Nanobody design against a RelE/ParE family toxin: mutations at a helix-and-strand site

A lone aspartate, negatively charged, sits among oily neighbors on a helix of the target, a type II toxin-antitoxin system RelE/ParE family toxin from Pseudomonadota. Toxins of this family are normally held in check by a partner antitoxin. The binder is a nanobody, whose three variable loops (CDR1, CDR2 and CDR3) face the site. Everything here, structures and outcomes alike, is computed; no binder was made or tested, and all effects on binding are predictions.

Target sequence: MTTAKVIFGPEVDAAMVRLIDFVSVDEIPDVVHFLEQVQTRLVKALATFPQSGAPFQGDVRMFAVSGYTFLYEYHAPTNEVHILSMIAPGQDWR

Starting nanobody sequence: EVQLLESGGGLVQPGGSLRLSCAASGRTSSVKSMGWFRQAPGKGREFVATILWSIGLTYYGDSVKGRFTISRDNSKNTAYLQMNSLRAEDTAVYYCAASNLLFQRGLSEENVDYWGQGTQVTVSS

Predicted starting complex, target first:
């Protein structure tokens, strides 16, 4: 079984880093641990089953982890999953 | 592709110091964390240290905590491992490792995307 490479785009990495910005220094280890778990769950699911996310719009799919929704595309010629953005639970700030 | 070039290994007396370097080249924008593993003769690879590149957070294996320091130079795409208070049990081949994943509190081998060739560190009288 050939697994896809999961690539986190700069916007989604920045969104995850912003969660660290909202906490005190003492809380950073727990937030990083949480983000590591989210990252691991995304990679594990989408590397093996890149089209398992629900269709969203065009070639973009949705996948939920820990209450966050991730938008991504699967690029079959390169066997790559590109994570494009993250939407926090109950958040809409467009 | 990313290539990792390690340097700085060698022979040192117990209590001494060495600094390892790992320069990344190629598609370095894909490198989001860097670190080191080491492998002593007859043992498996052991996690040593990692740095989360864009945010600068660092993590260490228990056996090196307080003695080793990982740092970065963004302008050179280079990570450094300063190894102080070296002991005989630090003798190993040290492998630079890099990952396309940012959030890793300790690199597991399965998440390493790029490996260096390894550099020998020997701590001996």
């Amino acid at each position: 079984m050939t697994t896809a490479k999961v690539i986190f785009g700069p916007e989604v990495d920045a969104a995850m880093v912003r969660l660290i910005d909202f906490v005190s220094v003492d809380e950073i280890p727990d937030v990083v641990h949480f983000l590591e778990q989210v990252q691991t769950r995304l990679v594990k699911a989408l590397a093996t089953f890149p089209q398992s996310g629900a269709p969203f719009q065009g070639d973009v799919r949705m996948f939920a982890v820990s209450g966050y929704t991730f938008l991504y595309e699967y690029h079959a010629p390169t066997n790559e999953v590109h994570i494009l953005s993250m939407i926090a639970p109950g958040q809409d700030w467009r | 592709e990313v290539q990792l070039l390690e340097s700085g290994g060698g022979l040192v007396q117990p209590g001494g110091s060495l600094r390892l370097s790992c320069a990344a080249s190629g598609r370095t924008s894909s490198v989001k964390s860097m670190g080191w593993f080491r492998q002593a003769p007859g043992k498996g690879r052991e996690f040593v240290a990692t740095i989360l590149w864009s945010i600068g957070l660092t993590y260490y294996g228990d056996s090196v905590k307080g003695r080793f320091t990982i740092s970065r130079d963004n302008s050179k795409n280079t990570a450094y491992l300063q190894m102080n208070s070296l002991r005989a049990e630090d003798t190993a081949v040290y492998y630079c490792a890099a990952s396309n994943l940012l959030f890793q509190r300790g690199l597991s081998e399965e998440n390493v995307d790029y490996w260096g060739q390894g550099t020998q560190v020997t701590v001996s009288s």

The aspartate is target D13. Around it lie V12, M16, V17 and I20; a second helical stretch offers I28, V32, H33, E36, Q39 and V43, and the strands contribute K5, V6, I7, F8, E80 and H82. In the starting binder, K32 in CDR1 forms a salt bridge with D13 and a hydrogen bond to the backbone of F8. I55 in CDR2 rests against V17. CDR3 does most of the remaining work, from N100 beside K5 to R105 beside E36. Each round below mutates the parent, the best design so far.

Round 1 combines Y59P in CDR2 with R105L in CDR3. Y59 only grazes target V32. R105 lies against V32, H33 and E36, with a side-chain hydrogen bond to H33, a salt bridge with E36 and a backbone hydrogen bond to E36. The binder bearing both mutations is predicted to underperform the parent, which stays in place. P59 has no steady contact with the target. L105 keeps the packing and the backbone bond but loses the salt bridge and the bond to H33, so the missing charge is a likely contributor.

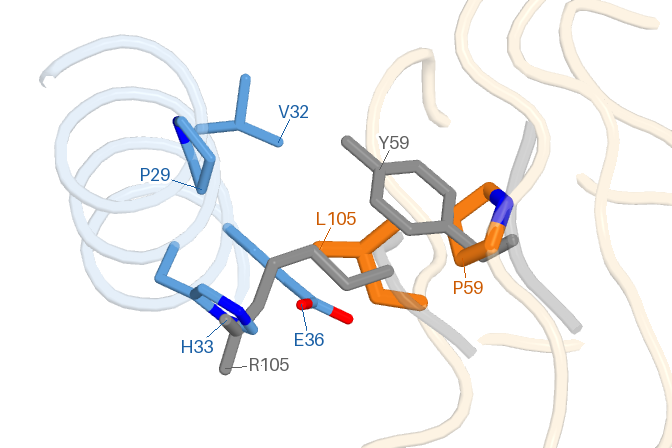
Close-up of R105L and Y59P near target P29, V32, H33 and E36, with the old side chains gray, the new ones orange and the target residues blue. Here and below, any dashes link polar atoms that lie close in one sampled model; the text follows the consensus of the predictions, so the two can differ.

Round 2 tests F103W with Q104K, both in CDR3. F103 packs against M16, V17, L35 and E36, and its backbone bonds to Q39; Q104 makes only slight contact with E36 and Q39. Predicted verdict: loss, and the parent is kept. W103 now reaches V12, Q39 and M86 but leaves V17, while K104 gains a salt bridge with E36. K32 and I55 also gain packing, and L101 gives up F8. The contacts, mostly gains, do not explain the result.

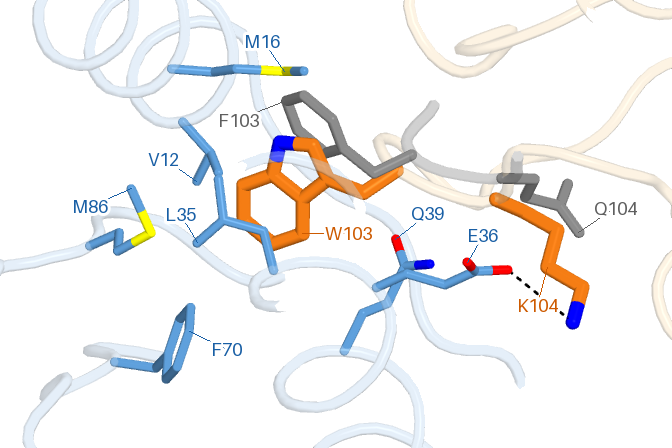
Close-up of F103W and Q104K near target V12, M16, L35, E36, Q39, F70 and M86.

Round 3 places L101E, F103L and R105S together in CDR3. L101 packs against F8, Q39 and V43; F103 and R105 have the contacts already described. In a word, the triple mutant is predicted to be far worse, and the parent is unchanged. The model gives no trustworthy placement for the new binder, so its contacts cannot be read. One plausible factor is E101, which would bring a charge to a largely oily patch, but the three mutations are not separated.

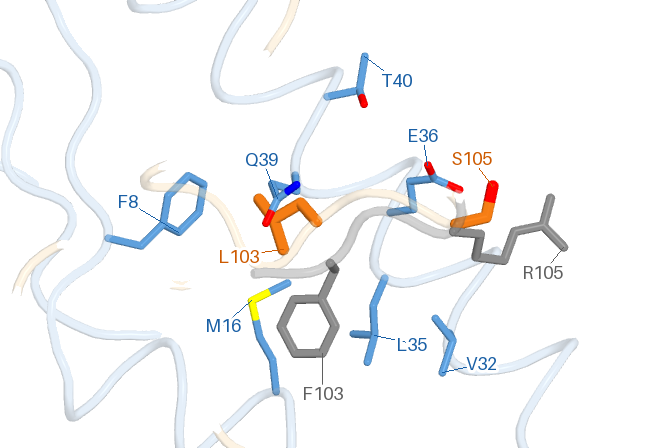
Close-up of F103L and R105S, laid onto the earlier design's pose, near target F8, M16, V32, L35, E36, Q39 and T40.

Round 4 joins L57Q in CDR2 with L102Y and F103V in CDR3. L57 brushes I28 and V32. L102 packs on D13 and bonds to Q39 through its backbone, next to F103. The binder bearing these three is predicted to fall far behind the parent, which carries on. Again the pose is too uncertain to interpret. V103 is smaller than phenylalanine and Q57 is polar beside oily residues, so weaker packing is possible, though unproven.

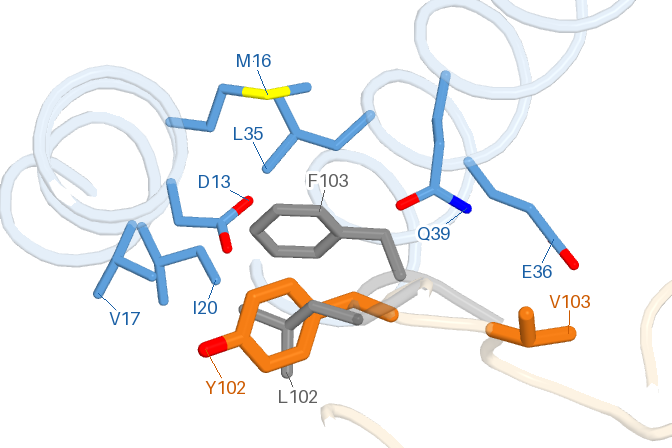
Close-up of F103V and L102Y, laid onto the earlier design's pose, near target D13, M16, V17, I20, L35, E36 and Q39.

Round 5 pairs L52F in CDR2 with G106V in CDR3. L52 touches V32 lightly, and G106 does the same with E36. Predicted verdict: a large loss, with no change of parent. F52 packs more fully on V32, V106 still only skims E36, and F103 adds contacts with I20 and V32. Against that, L101 leaves Q39 and R105 leaves V32. The added bulk may disturb the loops, but the contacts alone do not settle it.

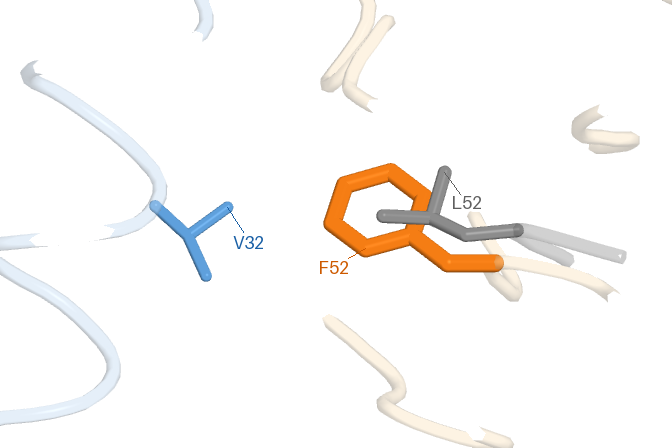
Close-up of L52F near target V32.

Round 6 changes K32D in CDR1 and L102P in CDR3. K32 holds the salt bridge with D13 and the bond to the backbone of F8; L102 packs on D13 and has its backbone bond to Q39. Summed up in a word, this pair is predicted to be far worse, so the parent remains. No reliable pose emerges. Putting a negative charge where K32 faced D13 would be expected to cause repulsion, although L102P may share the blame.

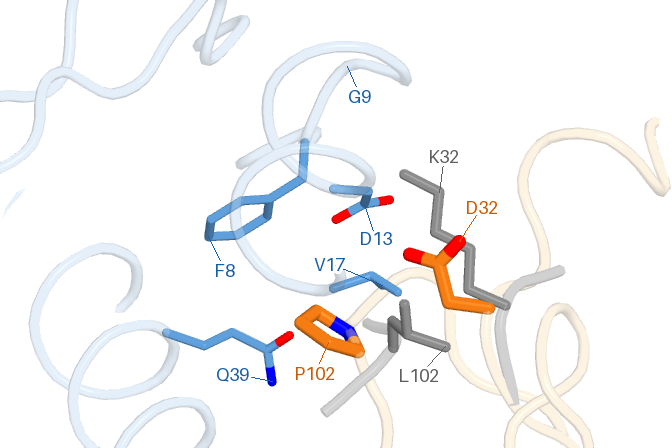
Close-up of L102P and K32D, laid onto the earlier design's pose, near target F8, G9, D13, V17 and Q39.

Round 7 returns to F103W, now with D113V, also in CDR3. F103 has the same packing and backbone bond as before, and D113 lies near K5 with only slight contact. The binder bearing the two is predicted to underperform the parent by a wide margin, and the parent stays. W103 packs on M16, L35, E36 and Q39 and keeps its backbone bond. S54 gains D13 and I55 gains M16, but L101 loses F8. V113 has no steady contact; losing a negative charge near positive K5 may hurt.

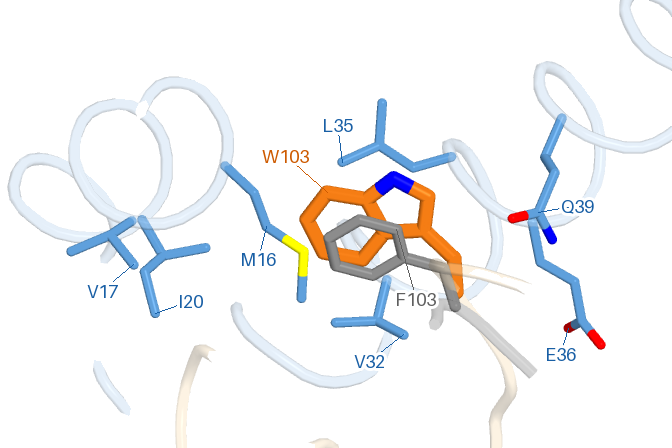
Close-up of F103W near target M16, V17, I20, V32, L35, E36 and Q39.

Round 8 brings S30I in CDR1 and R105S in CDR3. S30 has no steady contact, whereas R105 makes its full set with V32, H33 and E36. Predicted verdict: gain, and this design becomes the parent. I30 now packs on I7, and R27 forms a salt bridge with E80. S105 drops the packing and the salt bridge but bonds to E36 through both side chain and backbone. The new oily contact at I7 may help, though the two mutations are not tested apart.

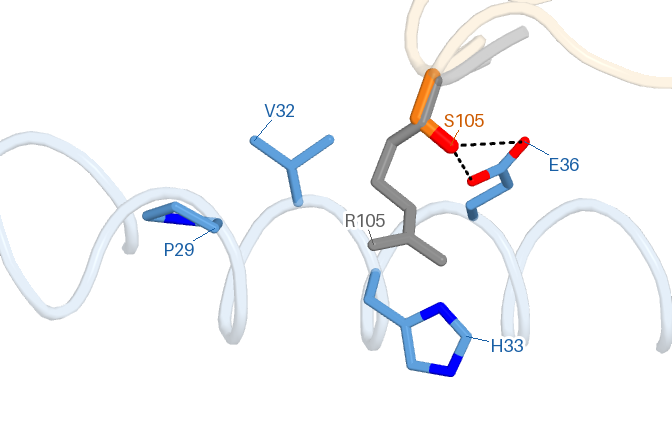
Close-up of R105S near target P29, V32, H33 and E36.

Round 9 tries L102F with F103I. In the parent, L102 packs on D13 and F103 on M16, L35, E36 and Q39; both have backbone bonds to Q39. In a word, the pair is predicted to be worse, and the parent holds. F102 swings its packing to M16, V17 and I20 and keeps its backbone bond, while I103 touches only E36 and loses its own. Q104 gains a backbone bond to E36. The reduced contact at 103 may outweigh the gain at 102.

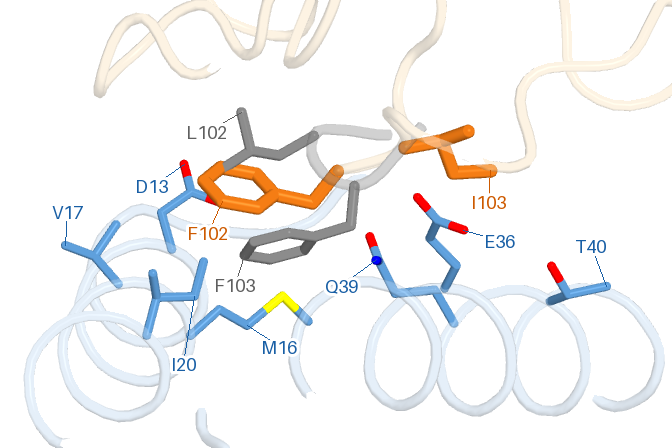
Close-up of L102F and F103I near target D13, M16, V17, I20, E36, Q39 and T40.

Round 10 combines I30M, L101V and S105N. I30 packs on I7, L101 on Q39, and S105 bonds to E36 through side chain and backbone. The binder bearing all three is predicted to underperform the parent, which is retained. M30 adds K5 to its contact with I7, and V101 adds F8. N105 keeps only the backbone bond, so the lost side-chain bond to E36 is a possible cause.

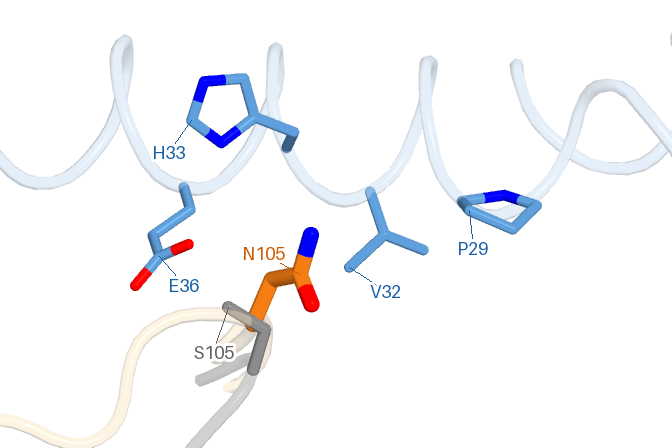
Close-up of S105N near target P29, V32, H33 and E36.

Round 11 carries four CDR3 mutations: L101F, Q104E, G106L and N111D. L101 packs on Q39, Q104 and G106 touch E36 lightly, and N111 has no steady contact. Predicted verdict: a large loss, and the parent stands. F101 spreads over V6, F8, Q39 and V43, yet E104 sits close to E36 with the same negative charge. That repulsion is a likely contributor. Neither L106 nor D111 makes steady contact.

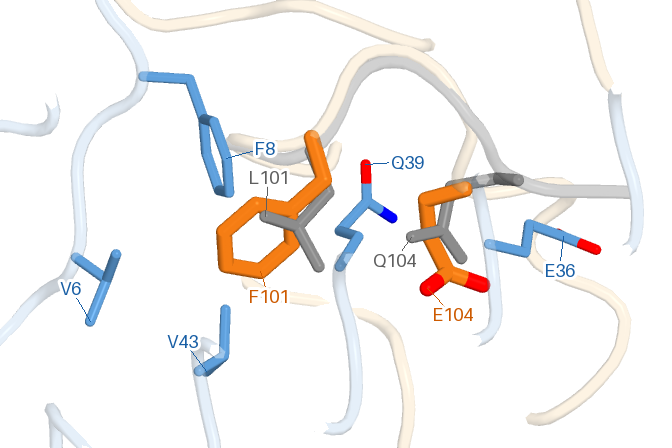
Close-up of L101F and Q104E near target V6, F8, E36, Q39 and V43.

Round 12 tests K32M with N111P. K32 again has its salt bridge with D13 and its bond to the backbone of F8; N111 touches nothing steadily. In a word, the outcome is predicted to be far worse, and the parent is kept. M32 still packs on D13 but has no charge to offer it. S54 gains a hydrogen bond to D13 and D113 a salt bridge with K5, seemingly without making up for that loss. Any effect of P111 is not visible in the contacts.

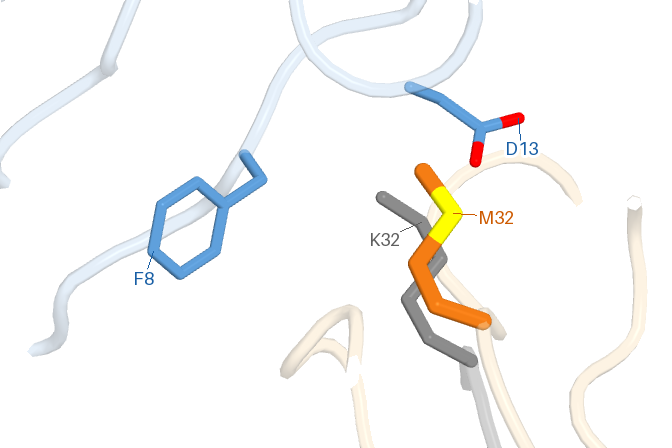
Close-up of K32M near target F8 and D13.

Round 13 joins L57I in CDR2 with N100T and S108R in CDR3. L57 packs on I28, N100 lightly touches K5 and V6, and S108 has no steady contact. The binder bearing these mutations is predicted to outperform the parent and takes its place. T100 packs on K5 and hydrogen-bonds to it, and D113 forms a salt bridge with the same lysine. I57 stays on I28, and R108 remains out of contact. The firmer polar hold on K5 is a reasonable explanation, not an isolated one.

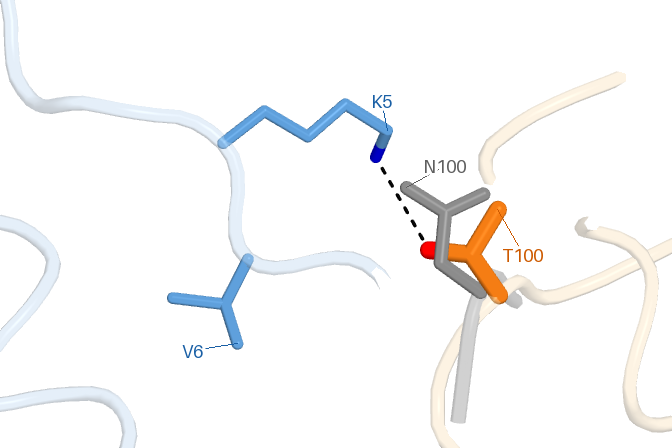
Close-up of N100T near target K5 and V6.

Round 14 brings back L102F and F103I, now with L52I and Y59G in CDR2. L52 and Y59 each skim V32. L102 packs on F8, V12 and M16, F103 on M16, L35, E36, Q39 and M86, and both have backbone bonds to Q39. Predicted verdict: gain, and this design becomes the parent. F102 keeps its contacts and adds Q39, while I103 only brushes E36 and Q39. Q104 packs on V32 and bonds to E36 through its backbone, and T100 reaches I7. I52 still skims V32, and G59 has no steady contact. The same CDR3 pair lost in round 9, so its value appears to depend on the surrounding sequence.

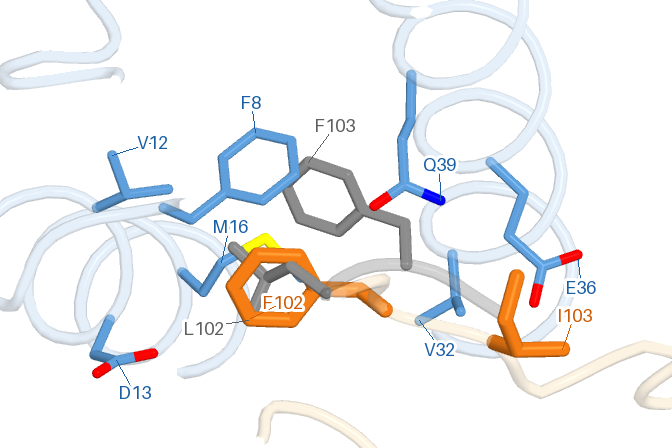
Close-up of L102F and F103I near target F8, V12, D13, M16, V32, E36 and Q39.

Round 15 makes F102L and S105R. F102 packs on F8, V12, M16 and Q39, with its backbone bond to Q39; S105 bonds to E36 through side chain and backbone. In a word, the pair is predicted to be far worse, so the parent stays. L102 keeps only the backbone bond. R105 packs on P29 and H33, bonds to the backbone of P29 and retains its backbone bond to E36, but forms no salt bridge there. K32, S54 and I55 also lose packing on F8, D13 and M16. Losing the broad aromatic contact at 102 probably matters.

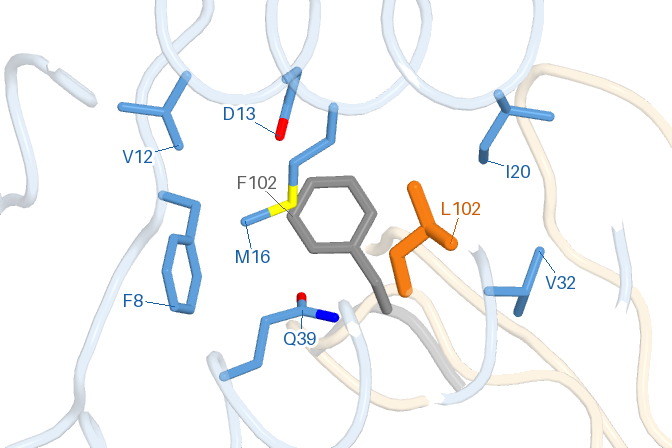
Close-up of F102L near target F8, V12, D13, M16, I20, V32 and Q39.

Round 16 applies I30L, I55N and I103N, one in each loop. I30 packs on I7, I55 on M16, V17 and I20, and I103 only grazes E36 and Q39. The binder bearing the three is predicted to fall far short of the parent, which is unchanged. The pose is not dependable enough to read. N55 would put a polar group among oily side chains, a plausible but unisolated cause.

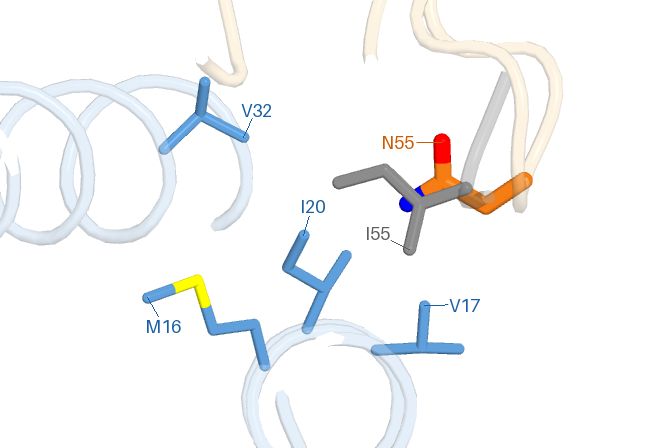
Close-up of I55N near target M16, V17, I20 and V32.

The best design overall is the one from round 14, predicted to be far better than the start, with a confidently modelled interface.

Final nanobody sequence: EVQLLESGGGLVQPGGSLRLSCAASGRTSIVKSMGWFRQAPGKGREFVATIIWSIGITGYGDSVKGRFTISRDNSKNTAYLQMNSLRAEDTAVYYCAASTLFIQSGLREENVDYWGQGTQVTVSS

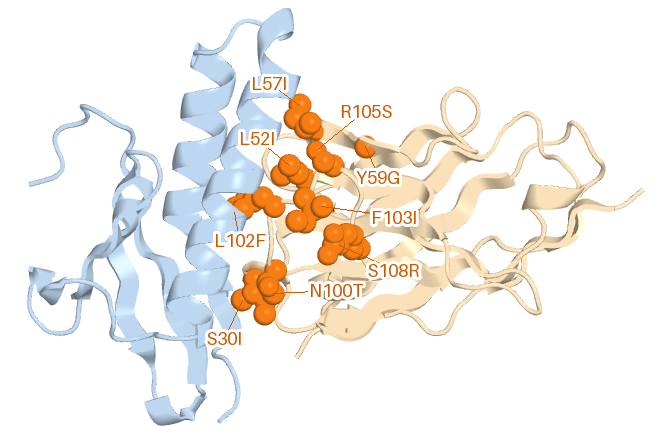
The whole final complex, with the target pale blue, the binder pale orange and the side chains that differ from the start shown as orange spheres.

For this target, the predictions favor a positive charge at binder position 32, facing D13: both replacements of K32 fall far behind, though each has a companion mutation. They favor oily side chains at 55, against M16, V17 and I20; at 57, near I28 and V32; and at 30, against I7, where isoleucine is the best supported choice. Near K5, T100 and an acidic D113 look useful. At 102, phenylalanine suits F8, V12, M16 and Q39 in the final setting, but it failed in an earlier one. At 105, a small serine that bonds to E36 appears in the better designs, though it also appears in one poor combination.

Position 103 gives no simple rule: tryptophan loses twice, and isoleucine both loses and wins. The predictions advise against a negative charge beside D13 or E36, a polar group in the oily pocket around I55, and bulk in place of G106, with the caution that most of these mutations were tested in company. Extra contacts alone are a poor guide, since several losing designs gain them.